# A nanobody against an actinomycete cupin protein

The target was the (S)-ureidoglycine aminohydrolase cupin domain-containing protein from Actinomycetes.

Target sequence: MSSIRKFDPKTIAVESKPRDDSDAQVWANRLYTSADEKQFHGVWQAAPGVHANLPGQETVVVLEGRATVTGQNGASIDVAAGDLVFVDAGEVATWTVHEQLRKVFVINTP

Starting nanobody: AVQLQASGGGFVQPGGSLRLSCAASGFTFSTNTMGWFRQAPGKEREFVSYIGGYKGTTYYADSVKGRFTISRDNSKNTVYLQMNSLRAEDTATYYCAKQIPYNGGFKSDEYAYWGQGTQVTVSS

Predicted starting complex, target first:
């Protein structure tokens, strides 16, 4: 059956992760994985650097830091703490982190 | 839809070699980390190896390091596992899987889209 859970995303512990798709240190804590393994929610943290990520559809709340998010067609936006960010499914997004960034992520794959 | 098809298993004597293949479709293969896991009867699925998409970083479980080599061919959307110096304890069903965001690593719950696997049997 289901449950109700609460976390503080600004302070919850995150675990250092391998750096294949990043040129700087990355941490994460995946707090939710759906039963069909198509939805993934959690907290992600990254040091300044270039981070190439390819989730499906991603919804992000930036908690701290700032970055430039660049899509595969060259469109880009600057993001900072407080921003709500949507990355459409199929987008190949690169996060160029300028100040250490922490975000809540909600990822949905088709 | 994401699909992964492992193949290349078989029967081999100890000391022998096999090469496994995993054909992938339904996602951008070249930028995604792919992994191999194995499961012997009555045991939990265990990590074997992974290869990153962006930088091609490889990692191996201690039990296979020096004997197995993971590689990928992005033009064929295929990941390979070259298994040399095979031992009886390598007998298992081998599965390929795609790493899921954002928890990378060595645990099976960090990977998804498992196929049927391919059987490797090492017997004298």
């Amino acid at each position: 059956m289901s449950s109700i859970r609460k976390f503080d995303p600004k302070t919850i512990a995150v675990e250092s992760k391998p750096r294949d798709d990043s040129d700087a240190q990355v941490w994460a804590n995946r707090l939710y994985t759906s039963a069909d393994e198509k939805q993934f929610h959690g907290v992600w943290q990254a040091a300044p650097g270039v981070h190439a990520n390819l989730p499906g559809q991603e919804t992000v709340v930036v908690l701290e830091g700032r970055a430039t998010v660049t899509g595969q067609n060259g469109a880009s936006i600057d993001v900072a703490a407080g921003d709500l960010v949507f990355v459409d499914a199929g987008e190949v997004a690169t996060w160029t982190v300028h100040e250490q960034l922490r975000k809540v992520f909600v990822i949905n794959t088709p | 839809a994401v699909q992964l098809q492992a193949s290349g298993g078989g029967f081999v004597q100890p000391g022998g070699s096999l090469r496994l293949s995993c054909a992938a479709s339904g996602f951008t293969f070249s930028t995604n980390t792919m992994g191999w896991f194995r499961q012997a009867p009555g045991k939990e699925r265990e990590f074997v190896s992974y290869i990153g998409g962006y930088k091609g970083t490889t990692y191996y479980a201690d039990s296979v390091k020096g004997r197995f080599t993971i590689s990928r061919d992005n033009s064929k959307n295929t990941v390979y596992l070259q298994m040399n110096s095979l031992r009886a304890e390598d007998t298992a069903t081998y599965y390929c899987a795609k790493q899921i965001p954002y928890n990378g690593g060595f645990k099976s719950d960090e990977y998804a889209y498992w196929g049927q696997g391919t059987q490797v049997t090492v017997s004298s």

All structures and binding effects here came from computation rather than measurement.

## CDR3 and the target's strands

The first step was Y to K at position 102, in the binder's CDR3. The tyrosine had rested against the target's W44, N53, K103, F105 and I107, with hydrogen bonds to E58 and K103. Predicted affinity fell, so the starting design remained the parent. The variant had no reliable pose, but a flexible, charged lysine was presumably a poor substitute for a ring among largely hydrophobic neighbours.

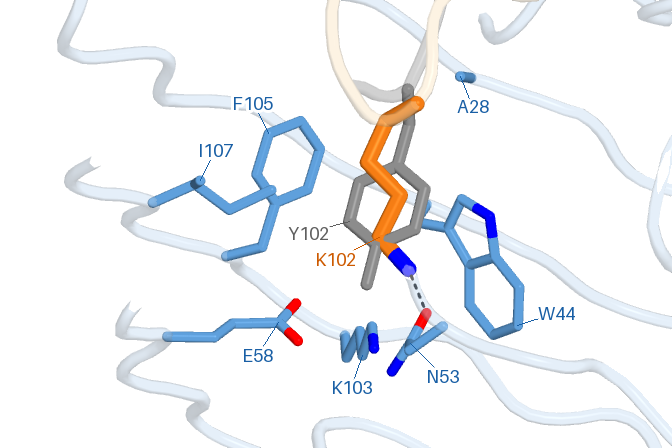
Y to K at position 102, with the old side chain gray, the new one orange, and target residues including W44, E58 and F105 blue. Each close-up shows one of several predicted models, with close polar atoms joined by dashes; the discussion ignores those that don't recur across predictions.

The next step combined three CDR3 replacements: I to Y at position 100, N to Q at 103, and D to S at 109. On the target, the isoleucine had touched R30 and F40, the asparagine had grazed K17, and the aspartate's backbone had hydrogen-bonded to R30. This design came out ahead in the prediction and became the parent. Y100 added contacts with target T33 and E37, while Q103 hydrogen-bonded to target K17 and R30 and, through its backbone, R19. S109 kept the backbone bond, and binder A112 lost touch with E37. No single replacement could take the credit.

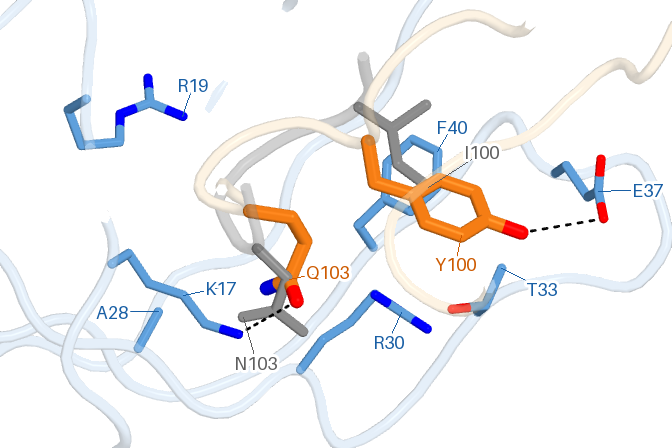
N to Q at position 103 and I to Y at position 100, with target K17, R19, R30, E37 and F40.

Then came Q to P at position 103, replacing the glutamine bonded to target K17, R19 and R30. The predicted effect was negative. Proline lay against target K17 and A28 but made none of those bonds. It has neither a polar side chain nor a backbone NH, which probably explained the loss.

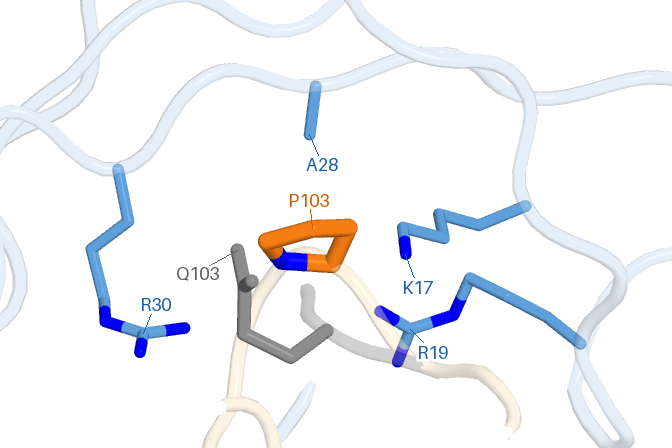
Q to P at position 103, beside target K17, R19, A28 and R30.

## CDR1 at the edge

In CDR1, N to Y at position 32 changed a residue with no lasting contact with the target. Predicted affinity was essentially unchanged, and the parent was kept. The new ring reached target P55, while binder G53 lost its backbone bond to target D20 and binder Y113 no longer leaned on target E37. The gain and losses may have cancelled.

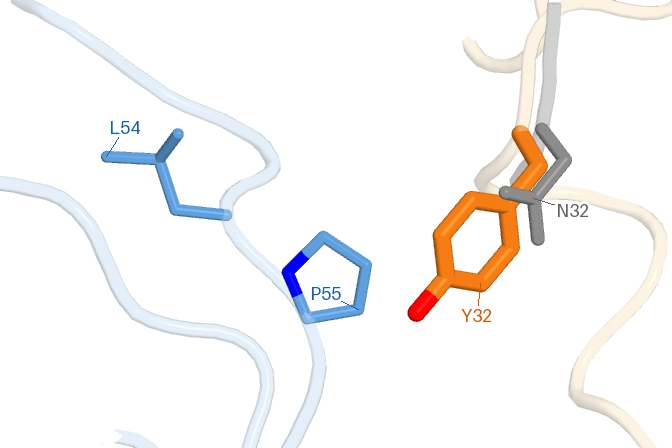
N to Y at position 32, near target L54 and P55.

## The hydrophobic patch around target I107

Back in CDR3, Y to I at position 102 replaced the ring that sat against target W44, F105 and I107 and hydrogen-bonded to target E58 and K103. The variant came out behind in the prediction and could not be placed with confidence. Hydrophobicity alone was apparently not enough, since isoleucine lacks the reach, flat face and hydroxyl of tyrosine.

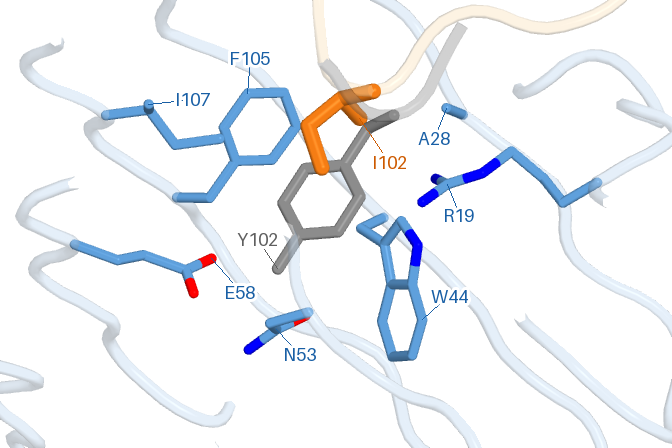
Y to I at position 102, among target W44, E58, F105 and I107.

One step joined T to I at position 57, in CDR2, with P to L at 101 and Y to R at 113, both in CDR3. The threonine had hydrogen-bonded to target D20, the proline had nestled against F40 and I107, and the tyrosine had touched E37 and bonded to its backbone. Predicted affinity fell sharply. No dependable pose emerged, and with three separate contact sites altered, the blame could not be apportioned.

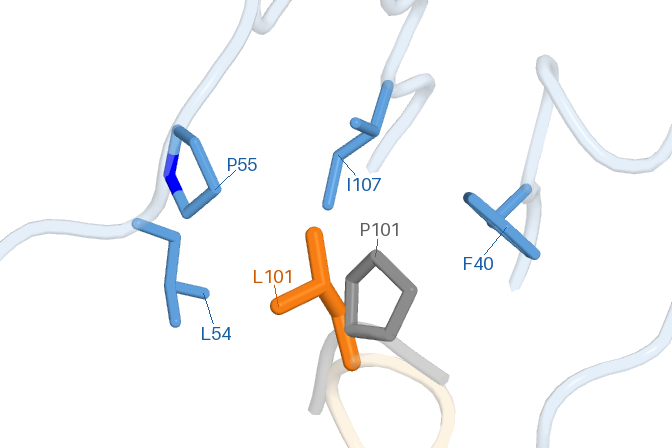
P to L at position 101, with target F40, L54, P55 and I107.

The following step made only P to I at position 101, at the contact with target F40 and I107. The predicted effect was strongly negative. There was no trustworthy pose to inspect, but isoleucine is also hydrophobic, so shape seemed the likelier issue. Proline's compact ring restricts the backbone and may have held the neighbouring binder Y102 in place.

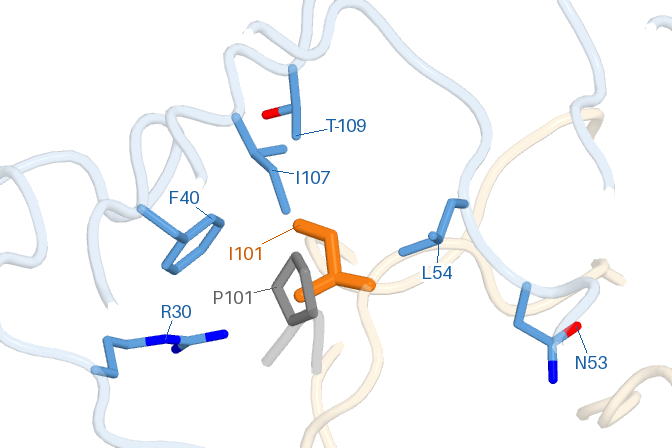
P to I at position 101, near target R30, F40 and I107.

## Around target K17 and R30

Next was Q to E at position 103, where the binder's neutral amide had hydrogen-bonded to target K17 and R30. Predicted affinity rose substantially, and this variant became the parent. Glutamate formed salt bridges with both residues and kept the backbone bond to target R19. A close approach of like charges, binder E110 and target E15, also disappeared. The likely advantage was a negative charge delivered between positive side chains with almost no change in shape.

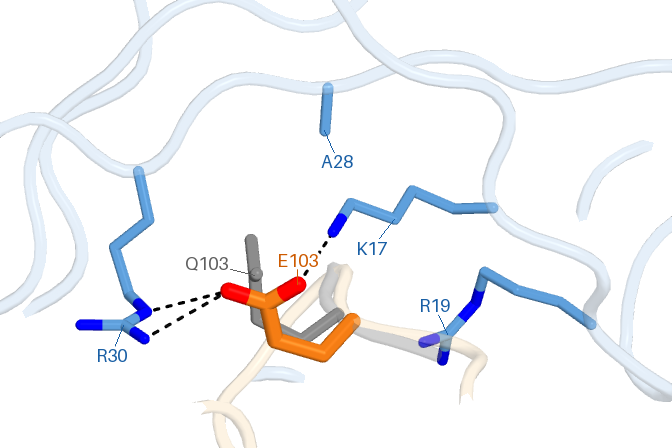
Q to E at position 103, with target K17, R19 and R30.

Y to I at position 100 then restored the starting residue. The tyrosine had contacted target R30, T33 and F40 and hydrogen-bonded to E37. The predicted effect was positive, and the replacement was carried forward. Isoleucine kept the contacts with R30 and F40, while binder Q99 gained a hydrogen bond to target R19 and binder A112 again met E37. The smaller side chain perhaps let the loop settle better. This also suggested that the earlier triple replacement had owed its gain to position 103, position 109 or both.

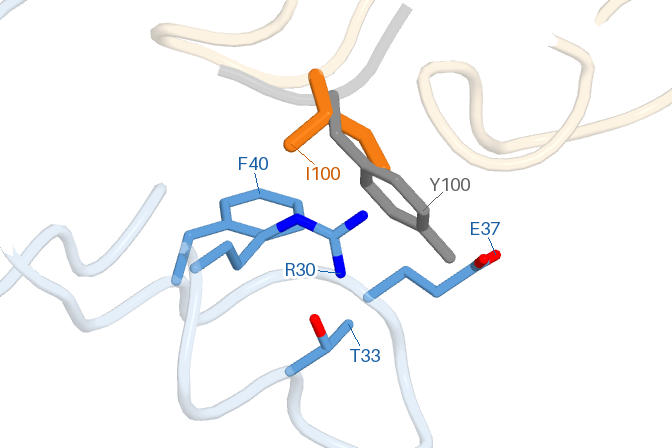
Y to I at position 100, beside target R30, T33, E37 and F40.

## The target loops at D20 and N53

Another step spanned all three CDRs: T to I at position 31, Y to V at 54, and Q to M at 99. T31 had touched target N53 and bonded to it through the backbone. Y54 had covered target D20, D21, A52 and N53, with a backbone bond to D20, and Q99 had hydrogen-bonded to target R19. The combination came out behind in the prediction. I31 now met target L54, V54 reached only D21, and M99 had no stable partner. Lost hydrogen bonds and reduced coverage plausibly both contributed.

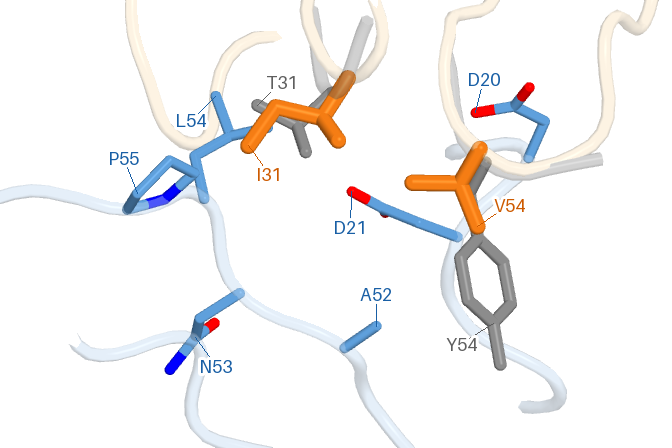
Y to V at position 54 and T to I at position 31, with target D20, D21, A52, N53 and L54.

G to R at position 52, in CDR2, came together with Q to E at 99 and E to N at 103. The glycine had just brushed target D20, the glutamine had bonded to R19, and the glutamate had bridged K17 and R30. A large fall in predicted affinity followed, with no credible pose. Removing the charge at 103 and adding bulk at 52 were both reasonable suspects, though this step could not separate the replacements.

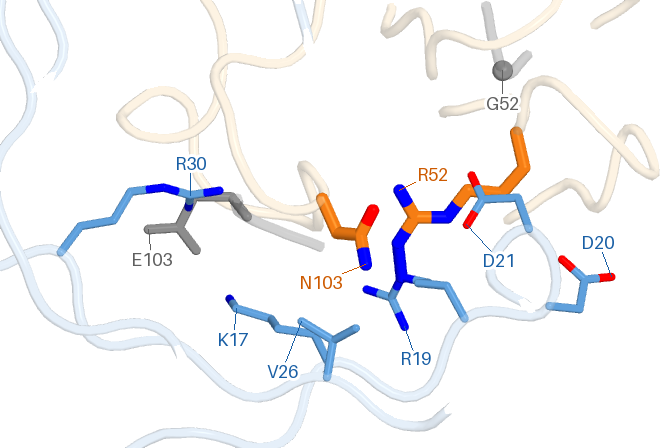
E to N at position 103 and G to R at position 52, with target K17, R19, D20, D21 and R30.

## Along CDR3

G to Y at position 104 put a ring where glycine had made only glancing contact with target K17 and P18. The design came out far behind in the prediction. Tyrosine did lie against both residues, but binder Q99 and the backbone of binder E103 lost their hydrogen bonds to target R19. Glycine may have allowed a loop shape that a side chain disturbed.

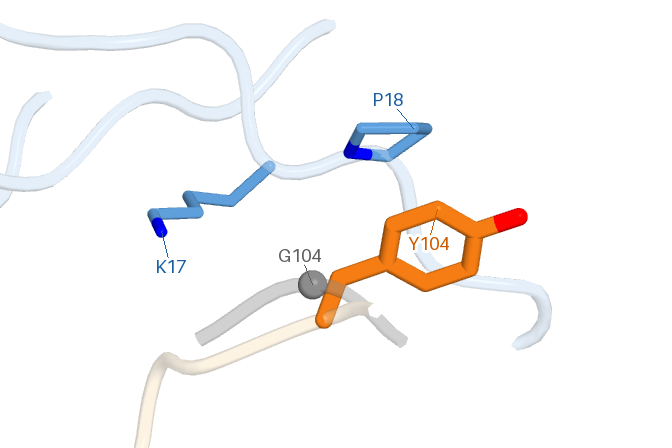
G to Y at position 104, next to target K17 and P18.

Y to W at position 102 exchanged one aromatic residue for another. The tyrosine had been surrounded by target W44, L54, F105 and I107, and hydrogen-bonded to target E58 and K103. Predicted affinity fell steeply. Tryptophan kept most of those neighbours and the bond to E58, but lost the bond to K103. The site seemed to suit the size of tyrosine and its hydroxyl, which can both donate and accept a hydrogen bond, whereas the indole NH only donates.

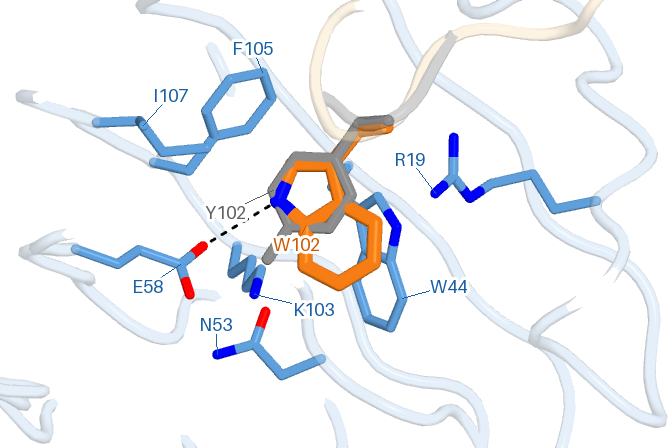
Y to W at position 102, among target W44, E58, K103, F105 and I107.

Q to E at position 99 was then made alone, changing the amide that had hydrogen-bonded to target R19. Its predicted effect was negative. The glutamate formed a salt bridge with R19, but binder T57 no longer sat snugly against target D20, nor binder A112 against target E37. The new bridge may not have repaid those losses and the cost of taking water away from a charged group.

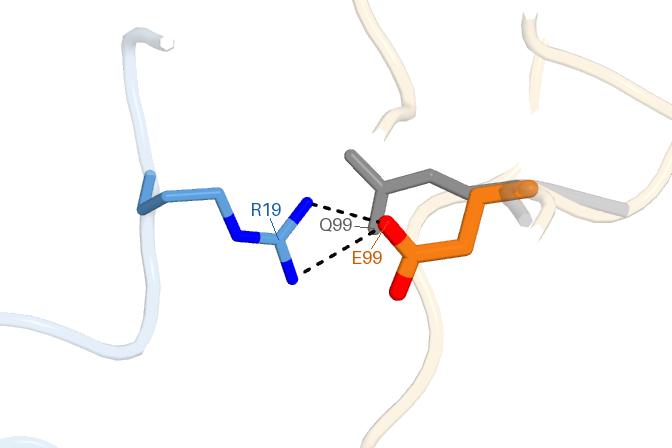
Q to E at position 99, beside target R19.

## Facing the target loop from K17 to D21

The next step grouped G to D at position 52, K to R at 55, and E to D at 103. In CDR2, G52 had skimmed target D20, and K55 had lain against it with a backbone hydrogen bond. E103 had paired with target K17 and R30 and bonded to R19. In the prediction, this variant came out a long way behind. D52 sat near the like charge of target D21, which R55 only grazed, and the backbone bonds from binder positions 55 and 57 to D20 were gone. The shorter D103 kept the salt bridges but lost the backbone bond to R19. Repulsion and lost backbone bonds could each have played a part.

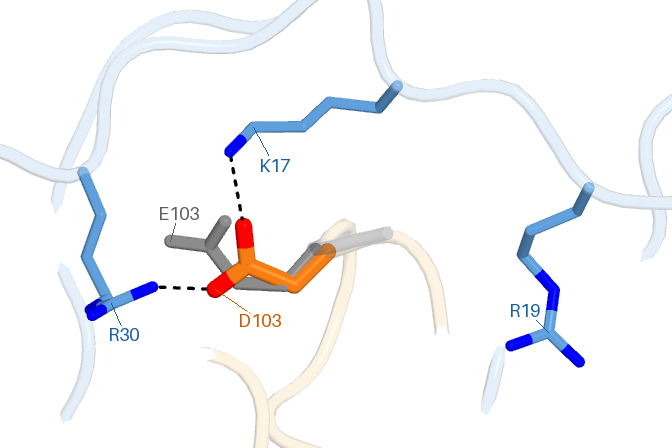
E to D at position 103, with target K17, R19 and R30.

E to Q at position 103 neutralized the side chain that had salt-bridged target K17 and R30. The predicted effect was large and negative. Glutamine still hydrogen-bonded to both and kept the backbone bond to R19, and new hydrogen bonds even appeared at binder G53, K55 and Y113. Mirroring the earlier forward replacement, this pointed to the charge itself as what mattered.

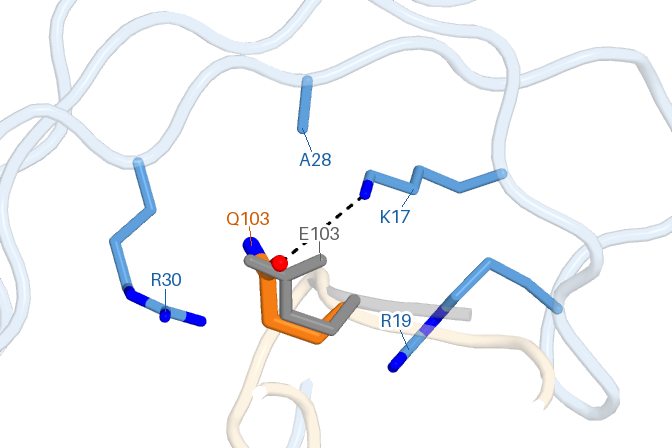
E to Q at position 103, near target K17, R19, A28 and R30.

G to D at position 104 placed an acid where glycine had lightly touched target K17 and P18. Predicted affinity fell, and the parent stood. Aspartate contacted both and formed a salt bridge with K17, but binder T57 lost its backbone bond to target D20. As with tyrosine here, a local gain came with a loss elsewhere, suggesting that glycine's small size or backbone freedom was worth more.

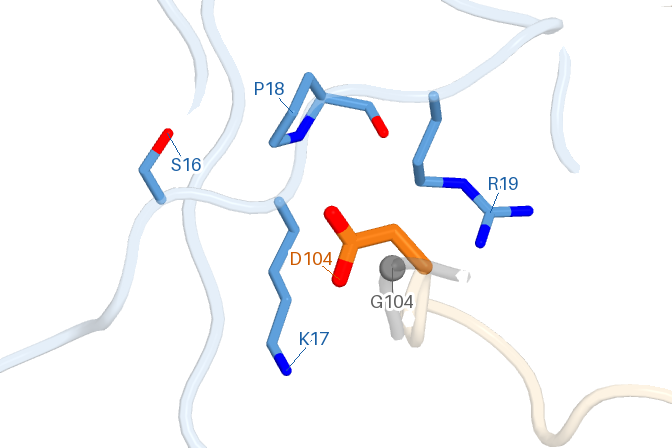
G to D at position 104, alongside target S16, K17, P18 and R19.

## The whole interface

The best design overall was: AVQLQASGGGFVQPGGSLRLSCAASGFTFSTNTMGWFRQAPGKEREFVSYIGGYKGTTYYADSVKGRFTISRDNSKNTVYLQMNSLRAEDTATYYCAKQIPYEGGFKSSEYAYWGQGTQVTVSS

It came out far ahead of the start in the prediction, with a confidently modelled interface. It carried N to E at position 103 and D to S at position 109, though the latter was never tested alone.

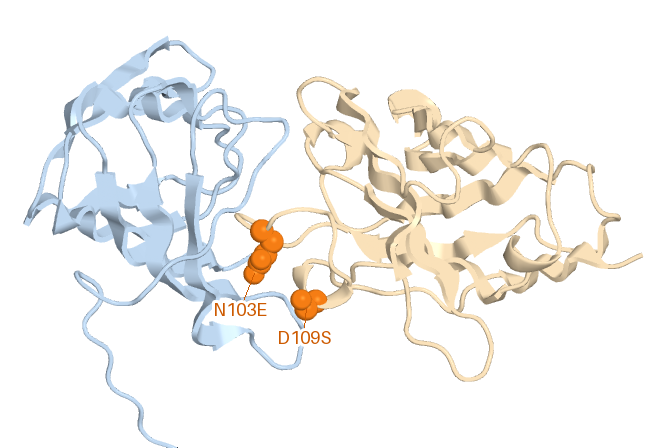
The final complex, with the target pale blue, the binder pale orange, and the changed side chains E103 and S109 as orange spheres.

Against this target, the predictions favored a CDR3 with closely specified residues from 100 to 104. Isoleucine at 100 and proline at 101 covered target F40. Tyrosine at 102 set a ring against target W44, F105 and I107 and offered a hydroxyl to target E58 and K103. Glutamate at binder position 103 supplied a negative charge between target K17 and R30, and glycine was preferred at 104.

Around that core, the favored design kept a neutral Q99 bonded to target R19, and held target D20 through the backbones of Y54, K55 and T57. Binder T31, S109, E110, A112 and Y113 added contacts whose separate worth remained unknown.

The predictions went against lysine, isoleucine or tryptophan at 102, a bulkier residue at 100 or 101, a neutral residue at 103, and a side chain at 104. Nor did they reward every salt bridge: acids at 99 and 104 found positive partners and still came out behind. Added charge was favored where it preserved the shape and bonds already in place.